# Replacements in an antibody Fv against bacterial acyl carrier protein

Target, a bacterial acyl carrier protein: MDRNEIFEKVKKVFVEEFELDGNQIKKESHIFEELGLDSLDSVDLIVALEKEFNFKIDRAKDGPVITQIRTIEDILNYIESKKQSL

Starting Fv: VH: QVQLVQSGGGLVQPGGSLRVSCAASGFKIINIHMDWVRQAPGKGFEWVGRSRNLKFNFTTEYAASVRGRFTISRHTSEDLLYLELNTVKTEDTAVYFCARSRNRKIGGKLKSRVIDIWGQGTMVTVSS VL: DIQMTQSPSSVSASVGDRVIITCRASQGINDAVAWYQQKPGRAPRLLIYDASNLLSGVPSRFSGRGSGTEFTLTINSLQPEDFATYYCQQGKELPLTFGGGTKVEIK

Predicted complex (target, then binder):
Amino acid sequence: MDRNEIFEKVKKVFVEEFELDGNQIKKESHIFEELGLDSLDSVDLIVALEKEFNFKIDRAKDGPVITQIRTIEDILNYIESKKQSL
Amino acid sequence: QVQLVQSGGGLVQPGGSLRVSCAASGFKIINIHMDWVRQAPGKGFEWVGRSRNLKFNFTTEYAASVRGRFTISRHTSEDLLYLELNTVKTEDTAVYFCARSRNRKIGGKLKSRVIDIWGQGTMVTVSS
Amino acid sequence: DIQMTQSPSSVSASVGDRVIITCRASQGINDAVAWYQQKPGRAPRLLIYDASNLLSGVPSRFSGRGSGTEFTLTINSLQPEDFATYYCQQGKELPLTFGGGTKVEIK
Repeated sequence: MDRNEIFEKVKKVFVEEFELDGNQIKKESHIFEELGLDSLDSVDLIVALEKEFNFKIDRAKDGPVITQIRTIEDILNYIESKKQSL
Repeated sequence: QVQLVQSGGGLVQPGGSLRVSCAASGFKIINIHMDWVRQAPGKGFEWVGRSRNLKFNFTTEYAASVRGRFTISRHTSEDLLYLELNTVKTEDTAVYFCARSRNRKIGGKLKSRVIDIWGQGTMVTVSS
Repeated sequence: DIQMTQSPSSVSASVGDRVIITCRASQGINDAVAWYQQKPGRAPRLLIYDASNLLSGVPSRFSGRGSGTEFTLTINSLQPEDFATYYCQQGKELPLTFGGGTKVEIK
């Protein structure tokens, strides 16, 4: 799965689960400040990404990386790292 | 440092008009559903209305008690939300809260509506 | 509109007590209930969403449960900072509606 495919799937999650306009979503978009997600959304986002990409996020192991995610690009990087190890 | 900072309010006579303002800090309101909720002195809360986010073209909805008299509007690029109170009545006397709200969805299906951030409140007094 | 009936209207309690607050919806709302804490002169603070989910940063002595029409907020081992007024809110549909509040006071 290439990076553009990952981006389109991530965009789909944001549009469908968080009621965002797809035209507002760029790779450099800030998830909290620009796209308006909050701490409630963080849990829901993780669950939605696990479903979309069919993998399980290990929060104990990956917690530090996940807490530093700020942009769509950061999500793409994280997913790429997990898809390569599968 | 996400917050809602309100301004405006004060004393207004019955039948008069007043505007309450709300400024978002630490986030952009373009992608956020924004609500107004009021609390009469010594009472509970009454939802006043909602301005929906960009996906829903900023459409508004109002409680029956204020429909036709109150208007919610935005200056979205400046992250400002307004409540215009027109033709006010003494029963409109309350603290007015700006609210950041969220539609929670699971699998694309609406589950609930929650308010996660409230402004500090703005007192509006309707008195002759 | 969905009415939320909250009881009791007030509770006198001591530090360490268990406090139980009940909210009843006039029709089925699944688990679409939020609980808020409000201190005098302050804005409300979200504690619990979807009946039982504790917001990050809220102490674990707060818990919620319920589904359908009957919901409870429990404060286990009341602390000095918990003296406040508590409100339930249904989020199933607009207009959002709130319970009448429960004032928790020091005994």

The site was strongly acidic, spanning helices and loops that carried Glu17, Glu19, Glu33, Asp38, Asp41 and Asp44, with Leu20, Leu35, Leu40 and Val47 offering nonpolar surface. Target residues have no prefix, while H: and L: mark the binder's heavy and light chains, each numbered sequentially. All structures and effects on binding were computed, so they are plausible estimates rather than measurements.

## Design 1: H:Arg100 to Ser

This CDR-H3 replacement was predicted to weaken binding relative to the start. Arginine had formed a salt bridge with Asp38 and a hydrogen bond to the Gly36 backbone. Serine, short and neutral, held no lasting contact, which probably explained the loss. The starting Fv remained the working design.

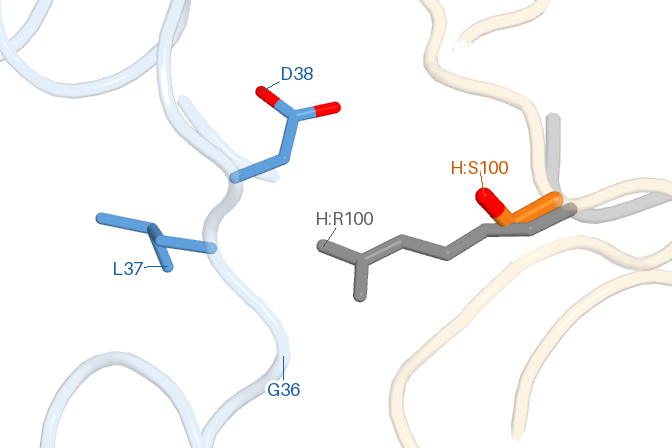
H:Arg100 to Ser beside Gly36, Leu37 and Asp38, with the old side chain gray, the new one orange and target residues blue. Each close-up shows one of several predicted models, with close polar atoms joined by dashes; only those that persist from model to model count as bonds in the text.

## Design 2: H:Lys55 to Ala, H:Gly107 to Tyr

This variant was predicted to bind more tightly and became the working design. In CDR-H2, alanine still touched Leu20 but gave up lysine's contact with Glu19 and its hydrogen bond to the Val15 backbone. In CDR-H3, tyrosine preserved the backbone hydrogen bond to Glu17 and reached Val47 and Lys51, while H:Arg104 settled against Leu40. The added packing plausibly helped, though neither replacement was tested alone.

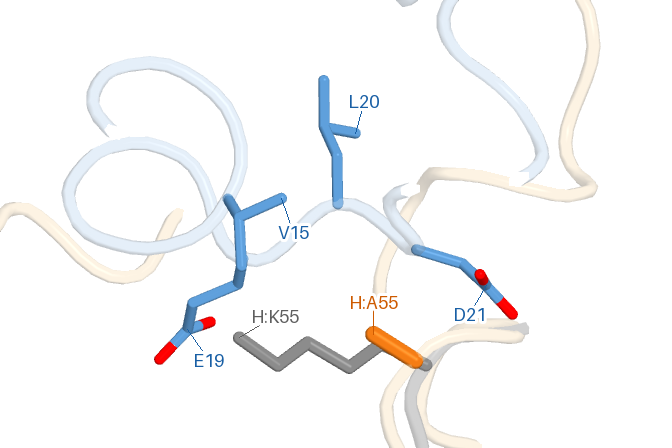
H:Lys55 to Ala beside Val15, Glu19, Leu20 and Asp21.

## Design 3: H:Lys105 to Arg, H:Tyr107 to Gly

The pair ranked worse than the working design and was dropped. Arginine reproduced lysine's packing and its salt bridge with Glu19. Glycine kept the backbone bond to Glu17 but lost Val47 and Lys51, and H:Arg104 left Leu40. Removing the tyrosine ring therefore seemed the likelier cause.

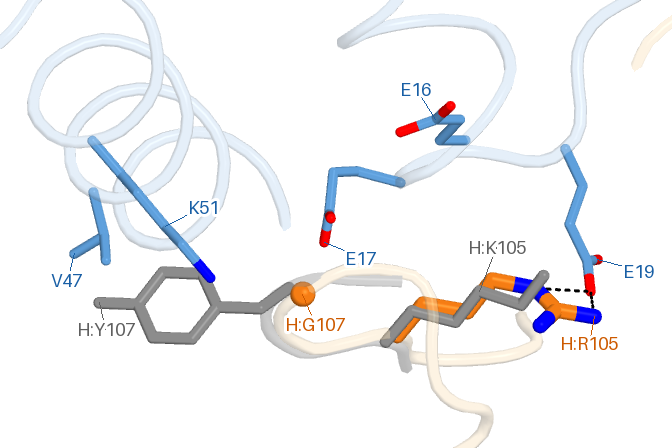
H:Lys105 to Arg and H:Tyr107 to Gly near Glu17, Glu19, Val47 and Lys51.

## Design 4: H:Ala55 to Val, H:Phe56 to Lys, H:Asn103 to Ala, H:Arg104 to Tyr

The predicted effect was strongly negative, and none of these was kept. Previously, H:Ala55 had touched Leu20, H:Phe56 and H:Asn103 had engaged Glu19, and H:Arg104 had paired with Asp44. The variant could not be placed reliably on the target, so the loss of those interactions was only a possible explanation.

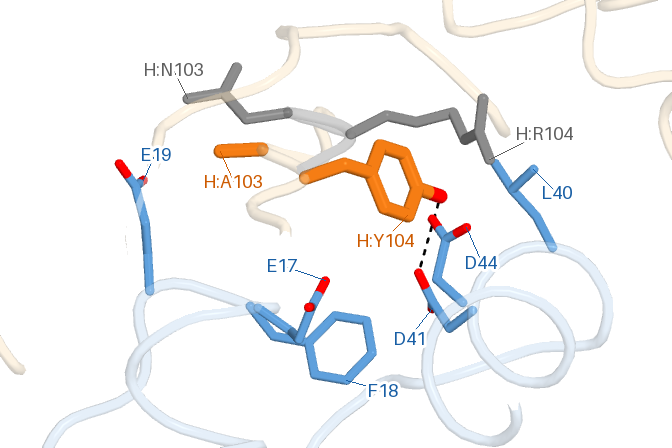
H:Arg104 to Tyr and H:Asn103 to Ala with Glu19, Leu40 and Asp44.

## Design 5: L:Tyr49 to Leu

This framework replacement was predicted to strengthen binding and was carried forward. Both side chains rested against Leu40, so the local contact explained little. Elsewhere, H:Asn31 gained hydrogen bonds to Gln24 and the Leu35 backbone, and H:Lys105 to the Glu16 backbone, while H:Ile32 eased away from Gly36 and H:Arg104 from Leu40. The smaller leucine may have let the Fv sit differently.

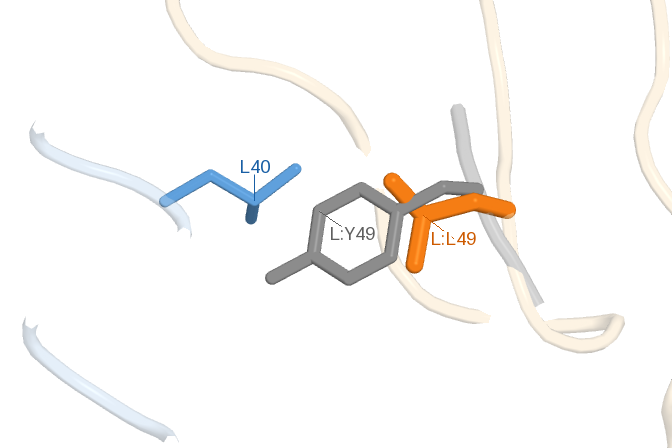
L:Tyr49 to Leu beside Leu40.

## Design 6: H:Ile30 to Leu, H:Asn31 to Leu, H:Ile32 to Ser, H:His33 to Glu

This CDR-H1 variant was expected to be a much weaker binder and was discarded. H:Leu31 lay against Leu35 without asparagine's hydrogen bonds. H:Glu33 put a negative charge beside Glu19, where histidine had made a hydrogen bond. The faint contacts of H:Ile30 and H:Ile32 vanished, and H:Leu54 left Asp21. Repulsion and lost hydrogen bonds probably outweighed a new salt bridge from H:Arg52 to Glu19.

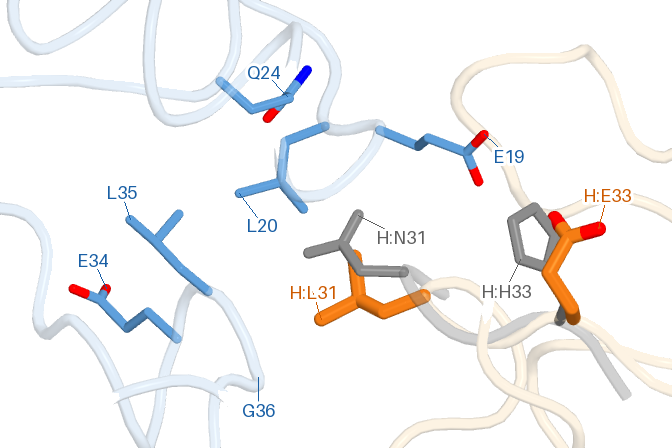
H:Asn31 to Leu and H:His33 to Glu near Glu19, Leu20, Gln24 and Leu35.

## Design 7: H:Ala55 to Phe, H:Arg104 to Gln, H:Tyr107 to Met, H:Gly108 to Ser

The combination ranked far worse, leaving the working design unchanged. It added bulk beside Leu20 and Asp21, removed the charge facing Asp44 and the ring on Val47 and Lys51, and replaced a flexible glycine bonded to Glu17. No trustworthy complex emerged to show which change mattered.

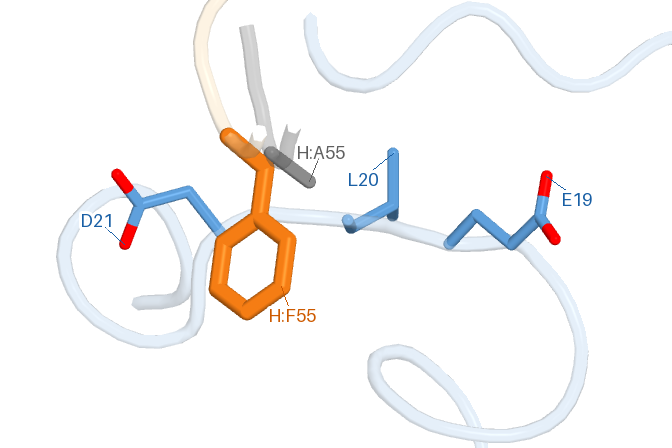
H:Ala55 to Phe, laid onto the earlier design's pose, beside Glu19, Leu20 and Asp21.

## Design 8: H:Ile32 to Ala, H:Arg102 to Lys, H:Arg113 to Ile, H:Asp116 to Ser

The predicted effect was positive, and all four replacements entered the working design. In CDR-H3, H:Ser116 removed a negative charge near Asp38. H:Lys102 kept the salt bridge with Asp41, trading contacts with Asp38 and Leu40 for a hydrogen bond to the Gly36 backbone. H:Ala32 and H:Ile113 had no persistent target partner.

Hydrogen bonds also shifted elsewhere: H:Lys28 regained Glu33 and H:Arg100 regained Gly36, while those acquired in design 5 disappeared. Relief of charge repulsion was a plausible contributor, but it was not isolated.

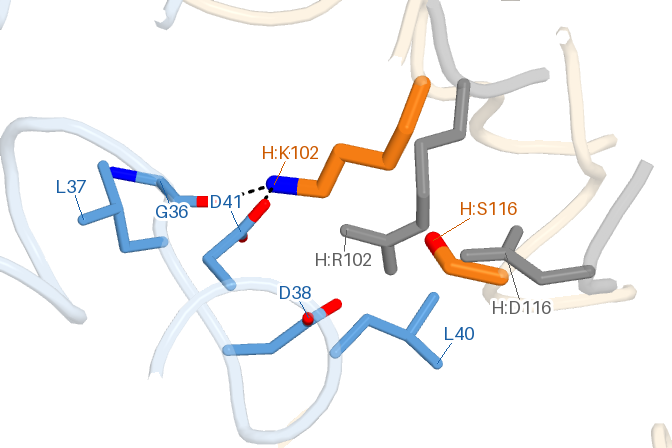
H:Arg102 to Lys and H:Asp116 to Ser near Gly36, Asp38, Leu40 and Asp41.

## Design 9: H:Phe27 to Gln, H:Ser116 to Asp

This design was predicted to bind more weakly and was set aside. Where phenylalanine had only grazed the target from CDR-H1, glutamine bonded to the backbones of Phe32 and Leu37. However, aspartate again sat near Asp38, the hydrogen bond shifts seen elsewhere in design 8 reversed, and H:Leu54 left Asp21. This supported, without proving, a penalty for an acid at H:116.

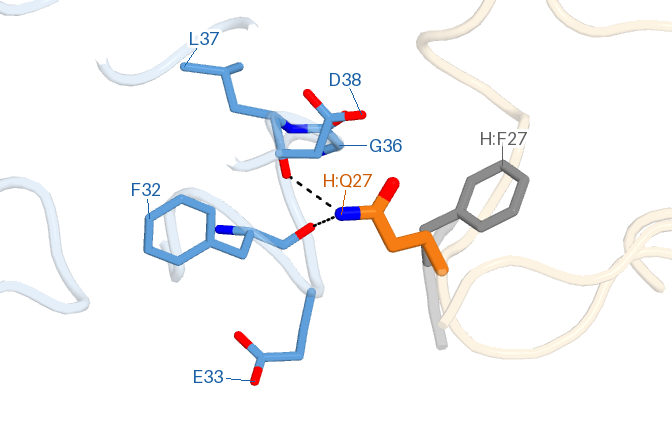
H:Phe27 to Gln beside Phe32, Glu33, Gly36 and Leu37.

## Design 10: L:Leu49 to Val

Predicted binding was essentially unchanged, so leucine stayed. Valine packed against Leu40, which leucine by now only brushed. Either aliphatic side chain seemed adequate, and the closer contact brought no evident gain.

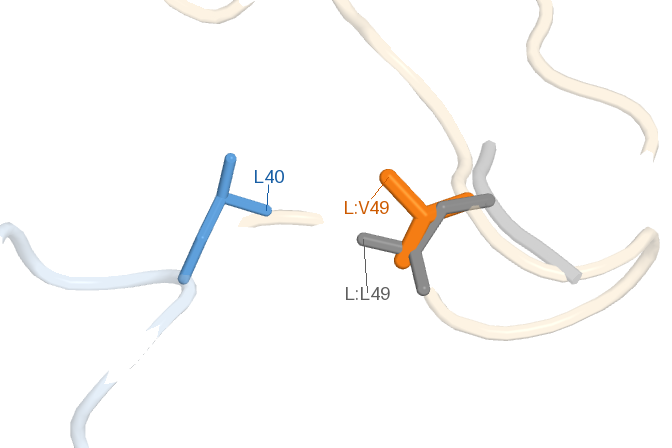
L:Leu49 to Val beside Leu40.

## Design 11: H:Arg104 to Tyr, H:Tyr107 to His

These replacements were predicted to weaken binding greatly and were not adopted. H:Tyr104 bonded to Asp38 and, like L:Leu49, packed against Leu40, but the Asp44 salt bridge was gone. H:His107 lost hold of Glu17, Val47 and Lys51. The new contacts apparently could not replace those CDR-H3 anchors, though each replacement's share remained unknown.

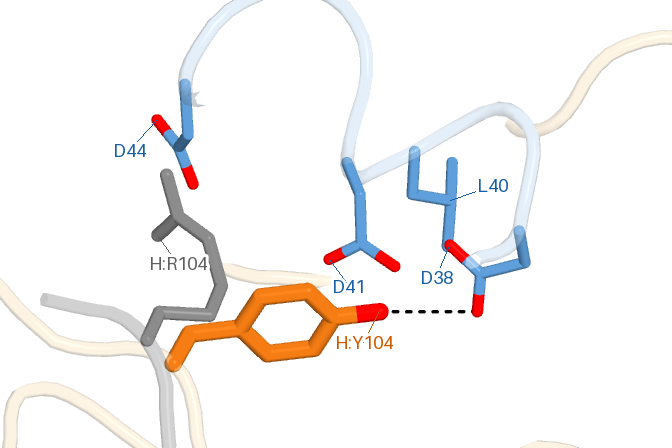
H:Arg104 to Tyr near Asp38, Leu40, Asp41 and Asp44.

## Design 12: H:Lys28 to Trp, H:Asn31 to Met

The result was expected to be a far weaker binder and was dropped. Tryptophan retained the backbone bond with Glu33 and leaned on Glu34, but removed a positive charge near both acids. Methionine kept Leu20 and Leu35 and added Gln24, yet lost the hydrogen bond to the Glu34 backbone. Nonpolar bulk seemed a poor exchange for polar chemistry here.

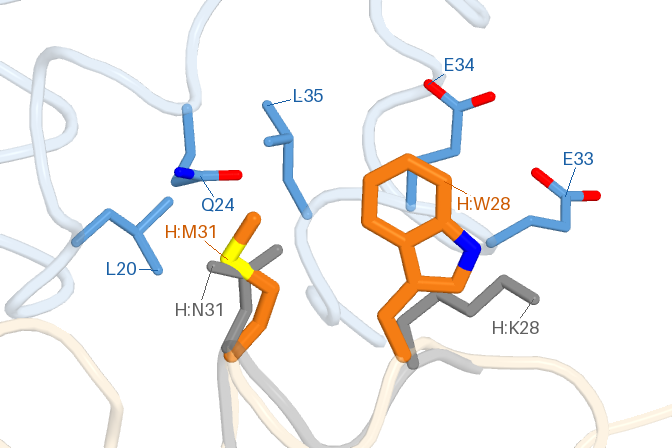
H:Asn31 to Met and H:Lys28 to Trp near Leu20, Gln24, Glu33, Glu34 and Leu35.

## Design 13: H:Tyr107 to Arg

This design ranked about the same, and tyrosine was retained. Arginine lost Val47 but preserved the backbone bond to Glu17 and lay against Lys51 despite their like charges. Its long side chain, and perhaps attraction to the acidic surroundings, may have offset those costs.

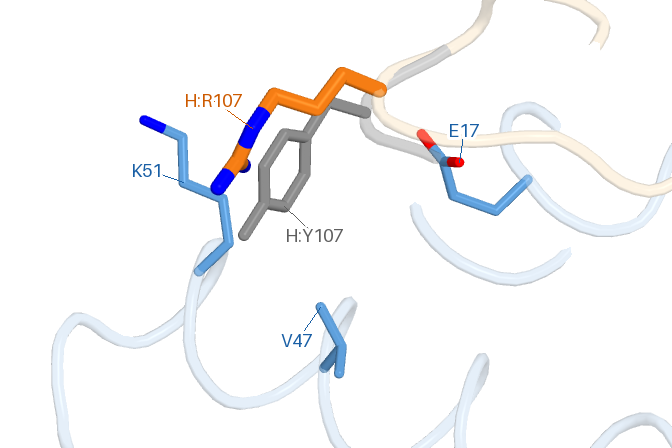
H:Tyr107 to Arg beside Glu17, Val47 and Lys51.

## Design 14: H:Phe56 to Glu

The predicted effect was negative, so phenylalanine stayed. Its ring had rested on Glu19, whereas glutamate found no stable contact. Lost packing, possibly compounded by repulsion from Glu19, was the likely reason.

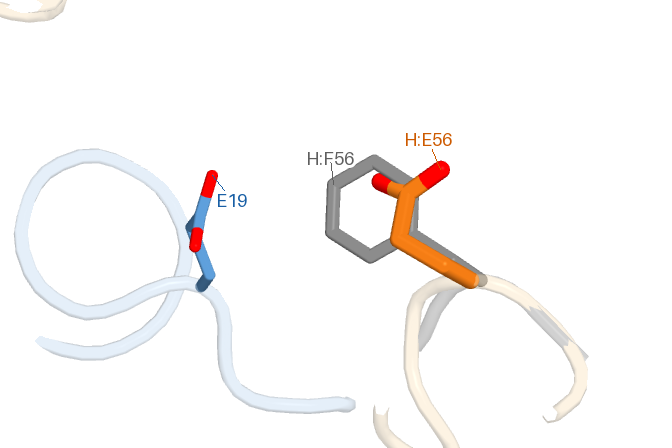
H:Phe56 to Glu beside Glu19.

## Design 15: H:Asn31 to Asp, H:Leu54 to Arg

This variant was predicted to bind more weakly and was not kept. Arginine covered Asp21 and Gln24 as leucine had. Aspartate, lacking asparagine's hydrogen bond donor, still touched Leu20 but lost Leu35 and the Glu34 backbone. The links from H:Lys28 to Glu33, H:Arg100 to Asp38 and H:Lys102 to Gly36 also broke. The added acid was the more probable cause, although it was not tested separately.

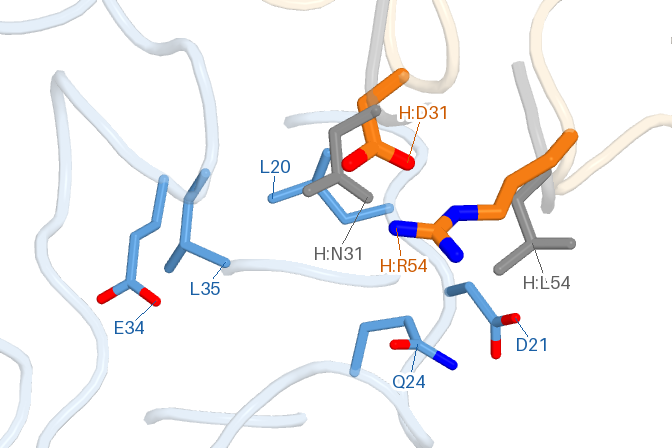
H:Asn31 to Asp and H:Leu54 to Arg near Leu20, Asp21, Gln24, Glu34 and Leu35.

## The final design

Design 8 was the best overall and ranked far better than the start. It carried H:Lys55 to Ala, H:Gly107 to Tyr and L:Tyr49 to Leu, together with its own H:Ile32 to Ala, H:Arg102 to Lys, H:Arg113 to Ile and H:Asp116 to Ser.

Final Fv: VH: QVQLVQSGGGLVQPGGSLRVSCAASGFKIINAHMDWVRQAPGKGFEWVGRSRNLAFNFTTEYAASVRGRFTISRHTSEDLLYLELNTVKTEDTAVYFCARSKNRKIYGKLKSIVISIWGQGTMVTVSS VL: DIQMTQSPSSVSASVGDRVIITCRASQGINDAVAWYQQKPGRAPRLLILDASNLLSGVPSRFSGRGSGTEFTLTINSLQPEDFATYYCQQGKELPLTFGGGTKVEIK

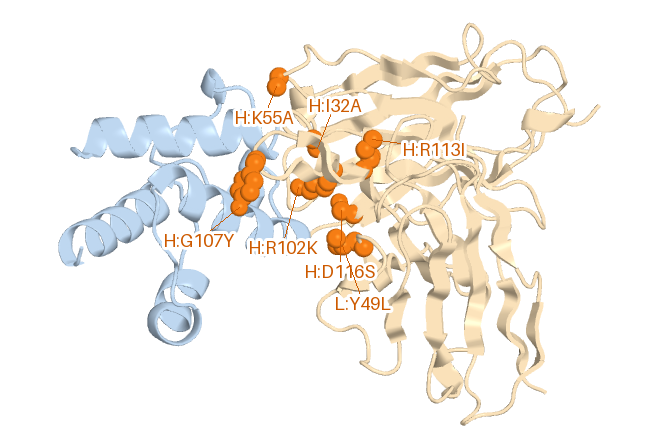
The final complex, with the target pale blue, the binder pale orange and side chains that differ from the start as orange spheres.

## What this target wanted from a binder

The predictions favored a basic CDR-H3 matched to the target's acids: H:Arg100 at Asp38, H:Lys102 at Asp41, H:Arg104 at Asp44 and H:Lys105 at Glu19. Of these, only H:Arg100 was tested alone. Glu19 was further held by hydrogen bonds from H:His33, H:Asn53 and H:Asn103 and by the ring of H:Phe56. At H:31, a neutral amide able to bond to the target backbone appeared preferable.

The best-ranked designs also had a small residue at H:55, leucine or valine at L:49 near Leu40, and tyrosine or arginine at H:107, reaching Lys51 while the backbone held Glu17.

The predictions disfavored an acid at H:56 and, in combined replacements, at H:31, H:33 and H:116. They also argued against trading the Asp44 salt bridge or the hydrogen bonding of H:Asn31 for extra nonpolar bulk.